# Redesigning a minibinder against a DUF1353 protein

Our target is a DUF1353 domain-containing protein from a marine sediment metagenome.

Target sequence: MSGFTALLAVSPLDDGEHWRVLRSFGFECDHVGSGIFVRIKAGFITDFASFPKIIWRGLMWWLPGWAKFSKPSPIHDQLYQTHYVEVDDVSGPVEEPVTRKRADDIFLHAMHIAWRHHKSGRAIARMEYWGVRAFGWLGWRFPRGKVTSVSR

Starting binder: QKFELPPEIPDLPDIKNEEIKKVAKAFFSVIESLGIELSPEAKELIKKAIEAAYEIIKAYFEETSAEKIESKAAKAMKKIQKYNLEVLKLLQ

A model of the two together, with the target as the first chain:
């Protein structure tokens, strides 16, 4: 399968809003063989409902579960926390800065791949994309999801 | 090209007053939990941006053409971007 590097394994936190990624997980950007990755280490905290999704979930309360709890969300959260992709090089991966638009475009591509078998997948992906384009700037400027001492 | 939506969605309510307030309140609460204060002016601009965003969702329910949907979404995005720039200035 192009794009995603593993199954998404998460465990919910007690606050009912966040999940911990249990196993390293990633997405190869643009095309197979690009060498450009968004990589998420085990322990990463995601809410599946970043700033843009908080607004969009309020306006799109009818969203199906497969759109709420799926692989594209943590990829987008990782990009919004770090602001870079990893480009594989002979000496190991190199961090390359990305714009918010690039991060959102990667998110759209990930949704098209993840939801390719759902008849409404393209429409919902476009609406989620408009949501992150509209409201993602706060999450980009004031990132959430990094927890230096989850439940200390 | 026909978009297929999830089954059985009620008529879209007018959410300009009640749902926009509810969505905005939730959003403000999250921002404030990060230690960021929002002036009344910033809050009003954010509410206007959410109102404009609802027009994008309406387009997916009301229009039968992807081309028309995209046109309406682009128009709404211009308004949202204008409001967002003003909010960013207020957060400086």
């Amino acid at each position: 399968m192009s794009g995603f590097t593993a199954l998404l394994a998460v465990s919910p936190l007690d606050d009912g809003e966040h999940w911990r990624v249990l196993r390293s997980f990633g997405f190869e950007c643009d095309h197979v063989g690009s060498g450009i990755f968004v990589r998420i280490k085990a322990g990463f905290i995601t809410d599946f409902a970043s700033f843009p999704k908080i607004i969009w979930r309020g306006l799109m309360w009818w969203l199906p579960g497969w759109a709420k709890f799926s692989k594209p969300s943590p990829i987008h959260d990782q990009l919004y926390q770090t602001h870079y992709v990893e480009v594989d090089d002979v000496s190991g991966p190199v961090e390359e800065p990305v714009t918010r638009k690039r991060a959102d475009d990667i998110f759209l591509h990930a949704m098209h791949i993840a939801w390719r078998h759902h008849k409404s997948g393209r429409a919902i992906a476009r609406m989620e994309y408009w949501g992150v384009r509209a409201f993602g700037w706060l999450g980009w400027r004031f990132p959430r999801g990094k927890v230096t001492s989850v439940s200390r | 090209q026909k978009f297929e939506l999830p089954p059985e969605i009620p008529d879209l309510p007018d959410i300009k007053n009640e749902e926009i307030k509810k969505v905005a309140k939730a959003f403000f609460s999250v921002i404030e939990s990060l230690g960021i204060e929002l002036s009344p002016e910033a809050k009003e601009l954010i509410k206007k941006a959410i109102e404009a965003a609802y027009e994008i969702i309406k387009a997916y329910f009301e229009e039968t053409s992807a081309e028309k949907i995209e046109s309406k979404a682009a128009k709404a995005m211009k308004k949202i971007q204008k409001y967002n720039l003003e909010v960013l200035k207020l957060l400086q």

Every structure and verdict here comes from computer prediction, and none from a measured affinity.

## Design 1

We begin with p.Glu4Arg/p.Tyr60Phe. The binder's Glu4, in its opening loop, grazes target Lys119, Ser120 and Ala123, while its Tyr60, on helix 2, rests against target Ala123, Arg126 and Met127.

The pair is predicted to improve binding and becomes the reference, our best design so far. Arg4 makes a backbone hydrogen bond to target Ser120, and Phe60 meets target Ala123, Met127 and Trp130. That largely nonpolar patch may prefer a ring without a hydroxyl, though either swap could be responsible.

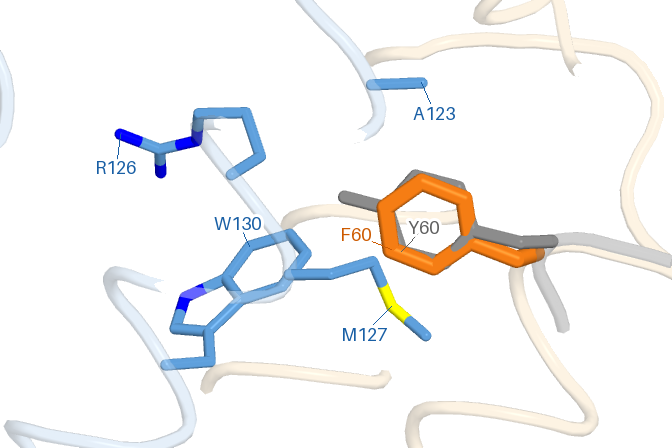
Here is p.Tyr60Phe, old side chain gray and new one orange, with target Ala123, Arg126, Met127 and Trp130 in blue. The close-ups each come from a single predicted structure, whose polar contacts are dashed; the discussion ignores those that don't recur across predictions.

## Design 2

Next comes p.Arg4Glu/p.Phe28Leu. Arg4 has that backbone bond to target Ser120, and Phe28, on helix 1, has no lasting contact with the target.

These swaps are predicted to impair binding. Glu4 lacks the bond, Leu28 finds no partner, and the binder's loop loses packing on target Trp62 and Leu63. A looser loop may be the cost, but we cannot pin it on either swap.

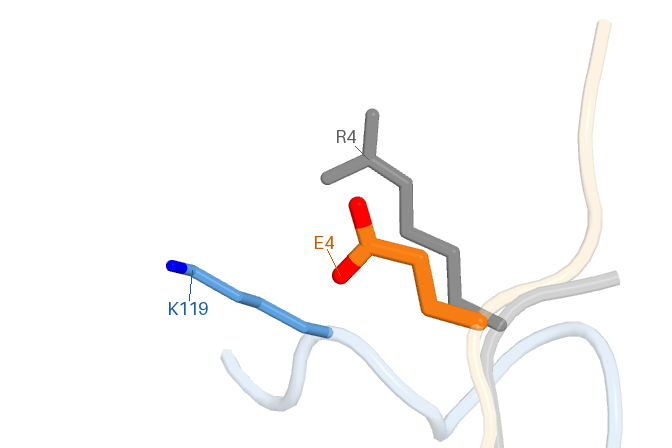
This view shows p.Arg4Glu with target Lys119.

## Design 3

Now consider p.Ile15Glu/p.Gln92Tyr. Ile15, in the loop, brushes target Leu59 and Trp62. Gln92 ends the binder and makes no steady contact.

Together they are predicted to impair binding severely, leaving no reliable placement on the target. A charge beside those hydrophobic residues could be unwelcome, but the contacts cannot settle it.

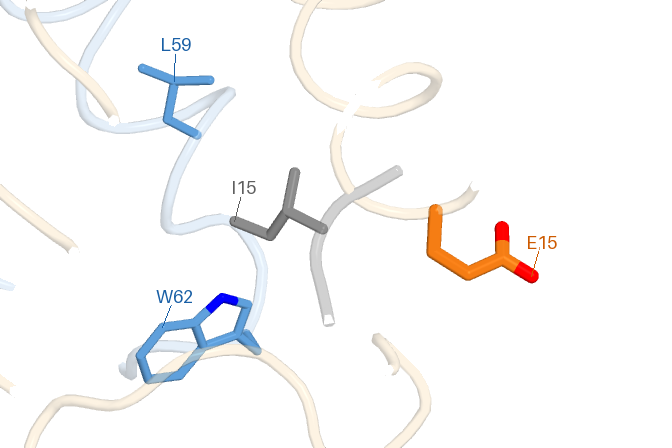
The p.Ile15Glu variant is overlaid on the reference pose, near target Leu59 and Trp62.

## Design 4

In p.Leu12Phe/p.Glu70Gln, the loop's Leu12 starts out against target Trp62. Glu70, on helix 3, forms a salt bridge with target Arg126 and leans on target Trp130.

The change is predicted to impair binding greatly, and the model finds no convincing complex. Neutral glutamine cannot form a salt bridge, which is one plausible cause. The bulkier ring at position 12 is another.

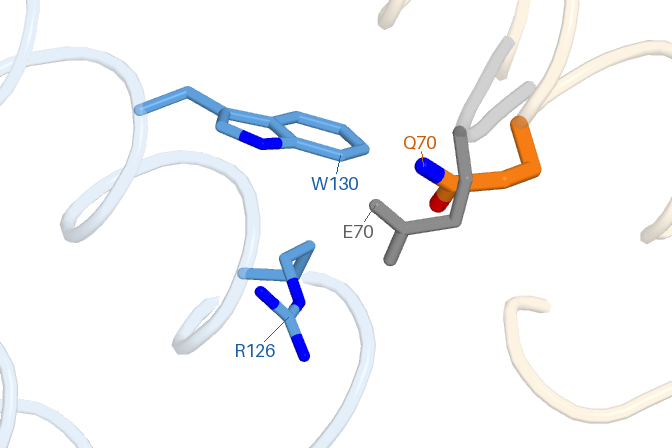
We see p.Glu70Gln beside target Arg126 and Trp130.

## Design 5

Take p.Tyr54Leu/p.Ile80Leu. Tyr54, on helix 2, only just reaches target Leu59, and Ile80, on helix 3, sits against target Ala134.

Two leucines here are predicted to impair binding sharply, with no trustworthy pose. Such modest contacts do not explain so large an effect.

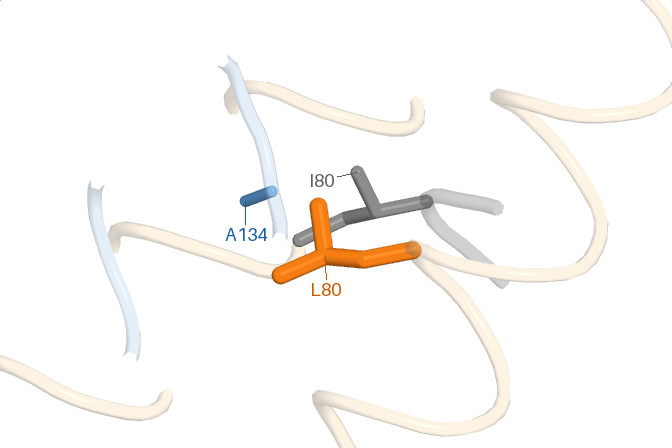
Target Ala134 appears alongside p.Ile80Leu.

## Design 6

We turn to p.Glu19Ile/p.Ile69Val. Glu19, on helix 1, skims target Trp61, and Ile69, on helix 3, skims target Trp130.

This combination is predicted to improve binding, so both swaps enter the reference. Ile19 settles against target Leu59 and Trp61, while Val69 has no steady partner. The binder also gains hydrogen bonds from the Pro10 backbone to target Trp62 and from Glu70 to target Trp130. Trading a charge for a hydrocarbon beside a greasy surface is an appealing explanation, though it is not tested alone.

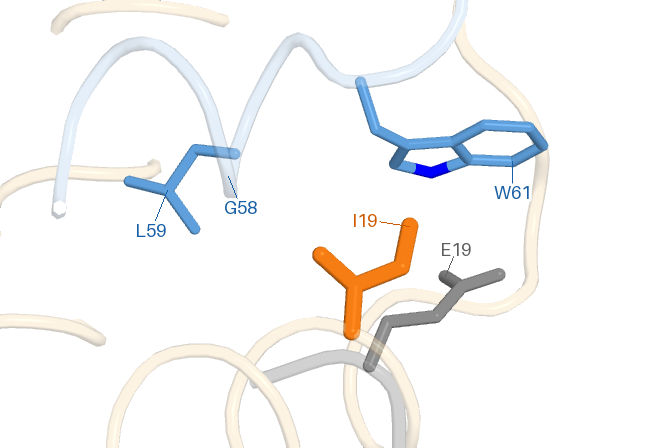
Around p.Glu19Ile are target Gly58, Leu59 and Trp61.

## Design 7

What about p.Phe3Leu/p.Leu34Met? Phe3, in the opening loop, lies across target Arg122, Ala123 and Arg126. Leu34, on helix 1, touches target Phe51.

Binding is predicted to stay about the same, and we keep the reference. Leu3 hardly reaches target Ala123, whereas the longer Met34 adds target Phe142 and Arg144. A loss and a gain may cancel, or neither may matter much here.

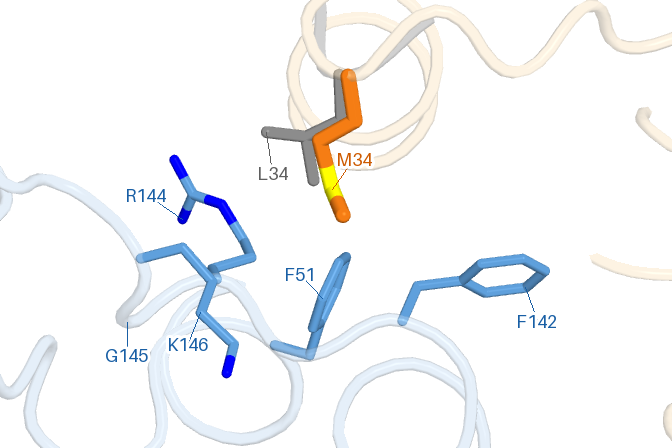
This is p.Leu34Met among target Phe51, Phe142, Arg144, Gly145 and Lys146.

## Design 8

Our next swaps are p.Phe61Tyr/p.Ala74His. Phe61, on helix 2, nestles against target Trp62 and Leu63, and Ala74, on helix 3, lightly touches target Trp130.

They are predicted to impair binding substantially. Tyr61 merely grazes target Trp62, His74 makes no lasting contact, and the binder's Pro10 loses its hydrogen bond. The added hydroxyl may disturb the fit around the target's loop, or histidine may need more room than alanine leaves.

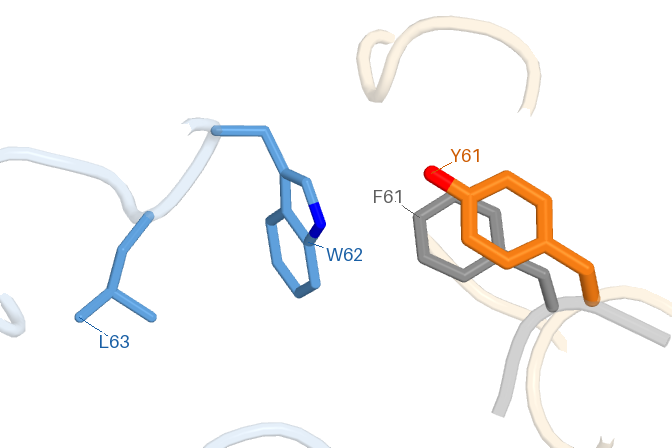
Target Trp62 and Leu63 accompany p.Phe61Tyr.

## Design 9

Here we have p.Phe3Leu/p.Asp11Thr/p.Leu34Ile/p.Phe60Lys. Phe3 and Leu34 have the partners described in design 7, and the loop's Asp11 brushes target Trp62. Phe60 spans target Ala123, Arg126, Met127 and Trp130.

The set is predicted to impair binding heavily. The binder shifts, with Leu3 keeping only target Ala123, Thr11 losing contact and Ile34 staying on target Phe51. Lys60 retains just target Met127. Since design 7 tolerates Leu3, lysine is a stronger suspect: it replaces a broad ring with a positive charge near target Arg126.

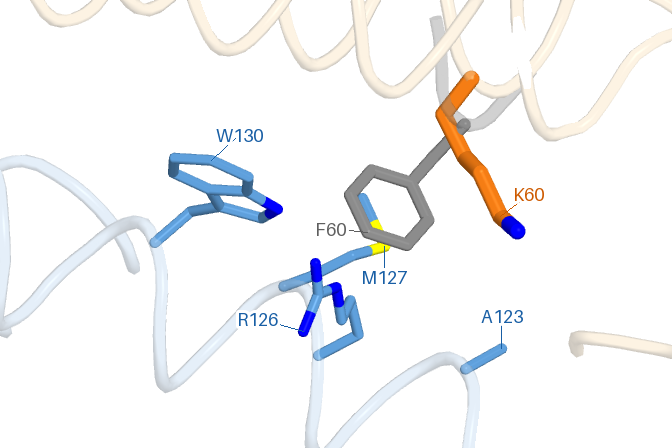
We look at p.Phe60Lys with target Ala123, Arg126, Met127 and Trp130.

## Design 10

Now try p.Pro13Ser/p.Ile56Met. Pro13, in the loop, rests on target Trp62, while the binder's Ile56, on helix 2, contacts target Trp56 and Trp130.

This pairing is predicted to impair binding. Met56 keeps both partners, but Ser13 disengages, and the binder loses Pro6's contact with target Ser120 and Pro10's hydrogen bond. Proline restricts the backbone, so removing it may let the loop wander.

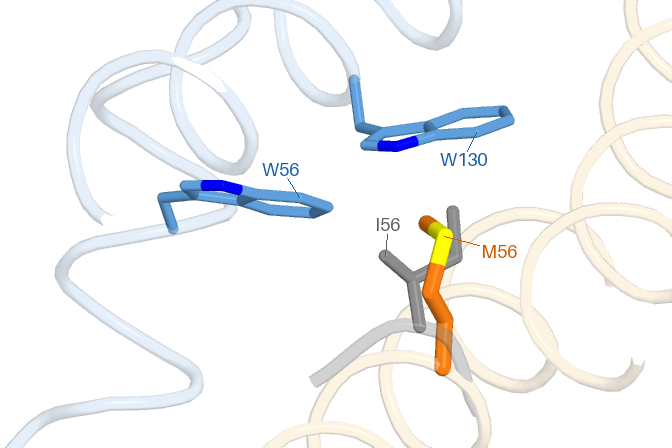
The binder's p.Ile56Met is drawn with target Trp56 and Trp130.

## Design 11

Consider p.Ile9Val/p.Ile50Tyr. The loop's Ile9 touches target Leu63, and Ile50, on helix 2, meets target Ile55 and Phe135.

A large effect follows: the swaps are predicted to impair binding. Val9 moves to target Trp62, which the binder's Pro10, Leu12 and Pro13 no longer hold as before. Tyr50 keeps the same neighbors, but its large, polar-tipped ring may fit that hydrophobic patch poorly and displace the loop.

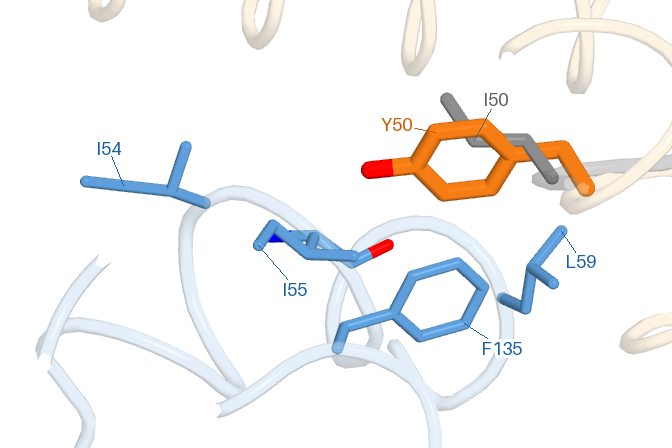
Surrounding p.Ile50Tyr are target Ile54, Ile55, Leu59 and Phe135.

## Design 12

Next is p.Phe27Ile/p.Ile36Thr/p.Ile56Val/p.Ile80Val. Phe27, on helix 1, contacts target Phe51, Ile54, Ile55 and Leu138, and Ile36, in the following loop, touches target Phe142. The binder's Ile56 meets target Trp56 and Trp130, and its Ile80 meets target Ala134.

Collectively these are predicted to impair binding drastically, and no dependable pose emerges. Every swap shrinks a hydrophobic side chain, so the combined loss of packing is a likely cause.

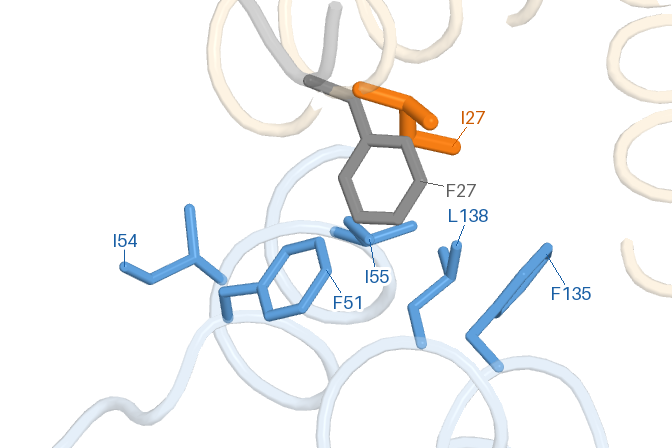
This close-up places p.Phe27Ile among target Phe51, Ile54, Ile55, Phe135 and Leu138.

## Design 13

We come to p.Leu5Ile/p.Glu70Asp. Leu5, in the opening loop, lies against target Met127. Glu70 pairs with target Arg126 and both packs against and hydrogen-bonds to target Trp130.

Conservative as they look, the swaps are predicted to impair binding. Asp70 preserves the salt bridge but loses target Trp130, and Ile5 only grazes target Leu63. Glutamate's reach may matter as well as its charge, although position 5 could share the blame.

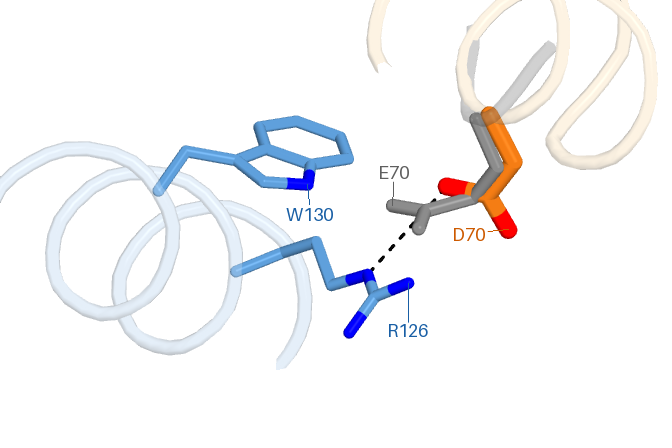
Here p.Glu70Asp appears with target Arg126 and Trp130.

## Design 14

Now take p.Phe3Tyr/p.Arg4Glu/p.Ile57Ser/p.Leu91Ile. Phe3 covers target Arg122, Ala123 and Arg126, and Arg4 by now just brushes target Ala123. Ile57, on helix 2, contacts target Trp56, Leu59 and Met60, while Leu91, on helix 3, touches target Trp137.

The result is predicted to improve binding, giving us a new reference. Tyr3 keeps its neighbors, and Ile91 makes only faint contact. Ser57 hydrogen-bonds to the target's Leu59 backbone and Trp62, and packs against target Met127. Glu4 meets target Lys119, and the backbones of Glu4 and the binder's Leu5 both bond to target Ser120.

A small polar residue at position 57 may allow a closer fit, though no swap is isolated. Notice that Glu4 also appears in design 2, so its value probably depends on its surroundings.

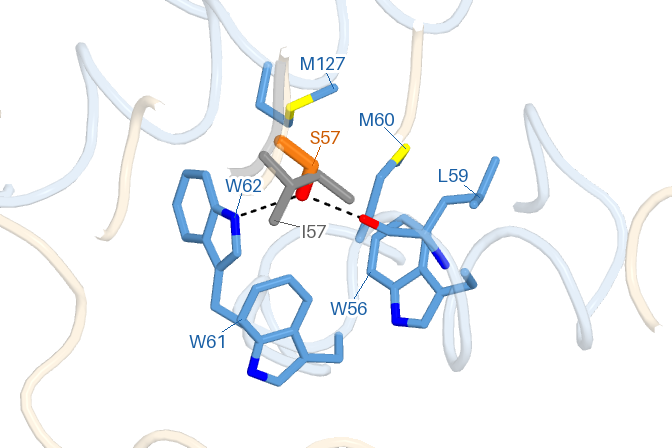
We see p.Ile57Ser amid target Trp56, Leu59, Met60, Trp61, Trp62 and Met127.

## Design 15

In p.Lys22Gln/p.Ile50Leu, Lys22 on helix 1 initially skims target Ile54, and Ile50 rests on target Leu59 and Phe135.

Predicted binding is essentially unchanged, so the reference stands. Gln22 has no steady contact, while Leu50 keeps both partners and adds target Ile55. A similarly sized hydrocarbon seems acceptable there.

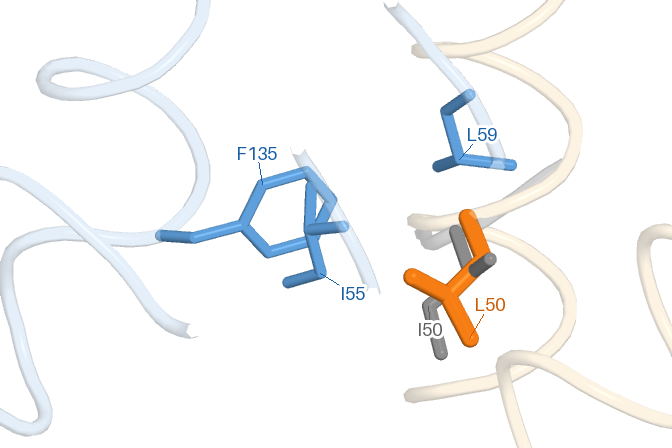
Target Ile55, Leu59 and Phe135 frame p.Ile50Leu.

## Design 16

Let us examine p.Tyr3Trp/p.Pro6Ser/p.Ile9Arg/p.Ala73Gly. Tyr3 lies across target Arg122, Ala123 and Arg126. Pro6 contacts target Trp62, Pro64, Ser120 and Ile124, Ile9 touches target Trp62, and Ala73, on helix 3, meets target Trp130.

This set is predicted to impair binding markedly. The binder repositions, all the new loop side chains lose contact, and Gly73 scarcely reaches target Trp130. The backbone bonds to target Ser120 and Trp61 vanish too. Replacing nonpolar residues with polar ones probably helps unseat the loop.

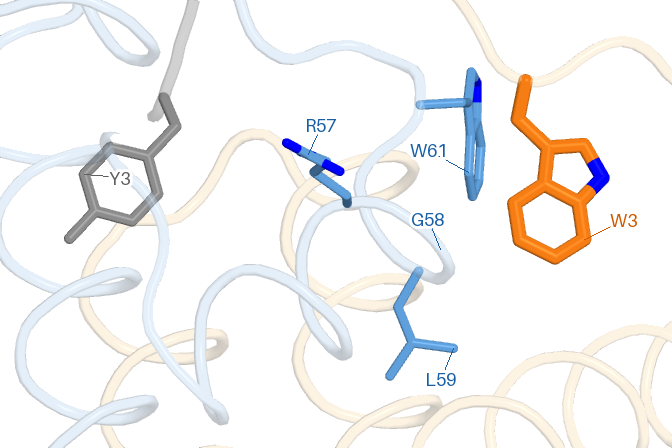
With the old binder overlaid on the new pose, p.Tyr3Trp is shown with target Arg57, Gly58, Leu59 and Trp61.

## Design 17

We now try p.Tyr3Leu/p.Ile50Leu. Tyr3 again starts on target Arg122, Ala123 and Arg126, and Ile50 on target Leu59 and Phe135.

The pair is predicted to impair binding strongly. Leu3 moves to target Ser120, whose bonds to the binder's backbone disappear, and Leu50 meets target Ile55 and Phe135. Design 15 tolerates Leu50, which points toward position 3. Yet design 7 tolerates Leu3, so the ring may matter chiefly in the loop arrangement that arises in design 14.

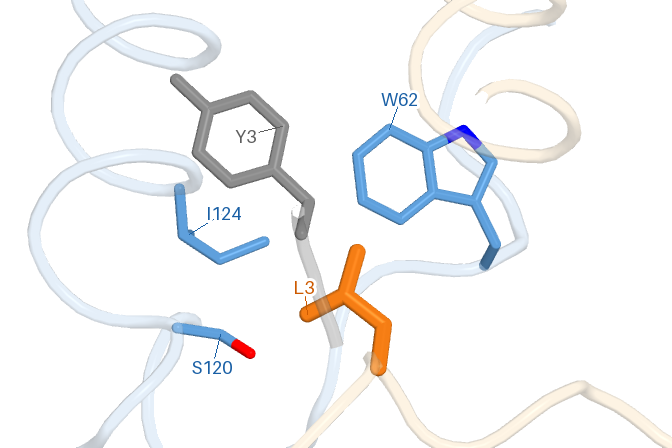
Here p.Tyr3Leu appears with target Trp62, Ser120 and Ile124, the old binder superimposed on the new pose.

## What this target wants

Design 14 is the best overall, with a confidently modelled interface, and is predicted to improve binding greatly over the start. It carries p.Phe3Tyr/p.Glu19Ile/p.Ile57Ser/p.Tyr60Phe/p.Ile69Val/p.Leu91Ile, with position 4 back to glutamate.

Final binder: QKYELPPEIPDLPDIKNEIIKKVAKAFFSVIESLGIELSPEAKELIKKAIEAAYEISKAFFEETSAEKVESKAAKAMKKIQKYNLEVLKLIQ

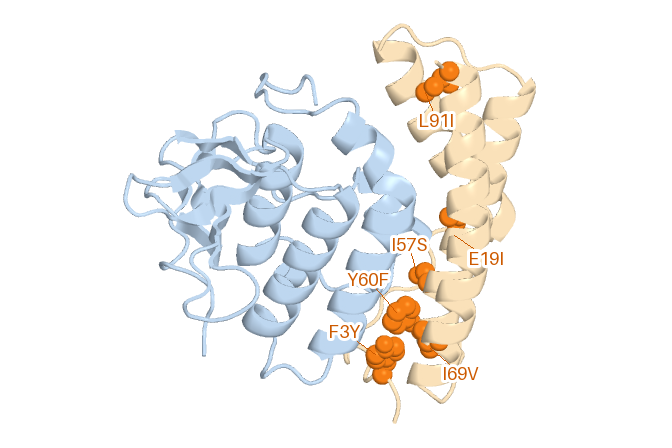
The whole final complex has the target in pale blue, the binder in pale orange and the side chains that differ from the start as orange spheres.

The predictions favor a broad hydrophobic face, though individual preferences remain inferences because the swaps always come in groups. On the binder, that means Ile19 near target Gly58, a large ring at 27 against target Ile55, Phe135 and Leu138, and isoleucine or leucine at 50. It also means phenylalanine at 60, against the target helix bearing Met127, and at 61, beside target Trp61. Nonpolar binder residues at 73, 77, 80, 87 and 88 cover the target from Trp130 to Trp137.

They also favor a well-seated opening loop, with Tyr3 beside the target's arginines, nonpolar residues at 5, 6, 9 and 12 around target Trp61 and Trp62, and backbone bonds to target Ser120. Polar side chains suit places where they find partners: Ser57 at the target's Leu59 backbone and Trp62, Glu70 at target Arg126 and Trp130, and Asn84 at the target's Ala134 backbone.

Finally, the predictions argue against putting charges into the binder's hydrophobic contacts, shrinking several of those contacts at once, removing its loop prolines, adding tyrosine at 50 or 61, or shortening or neutralizing Glu70.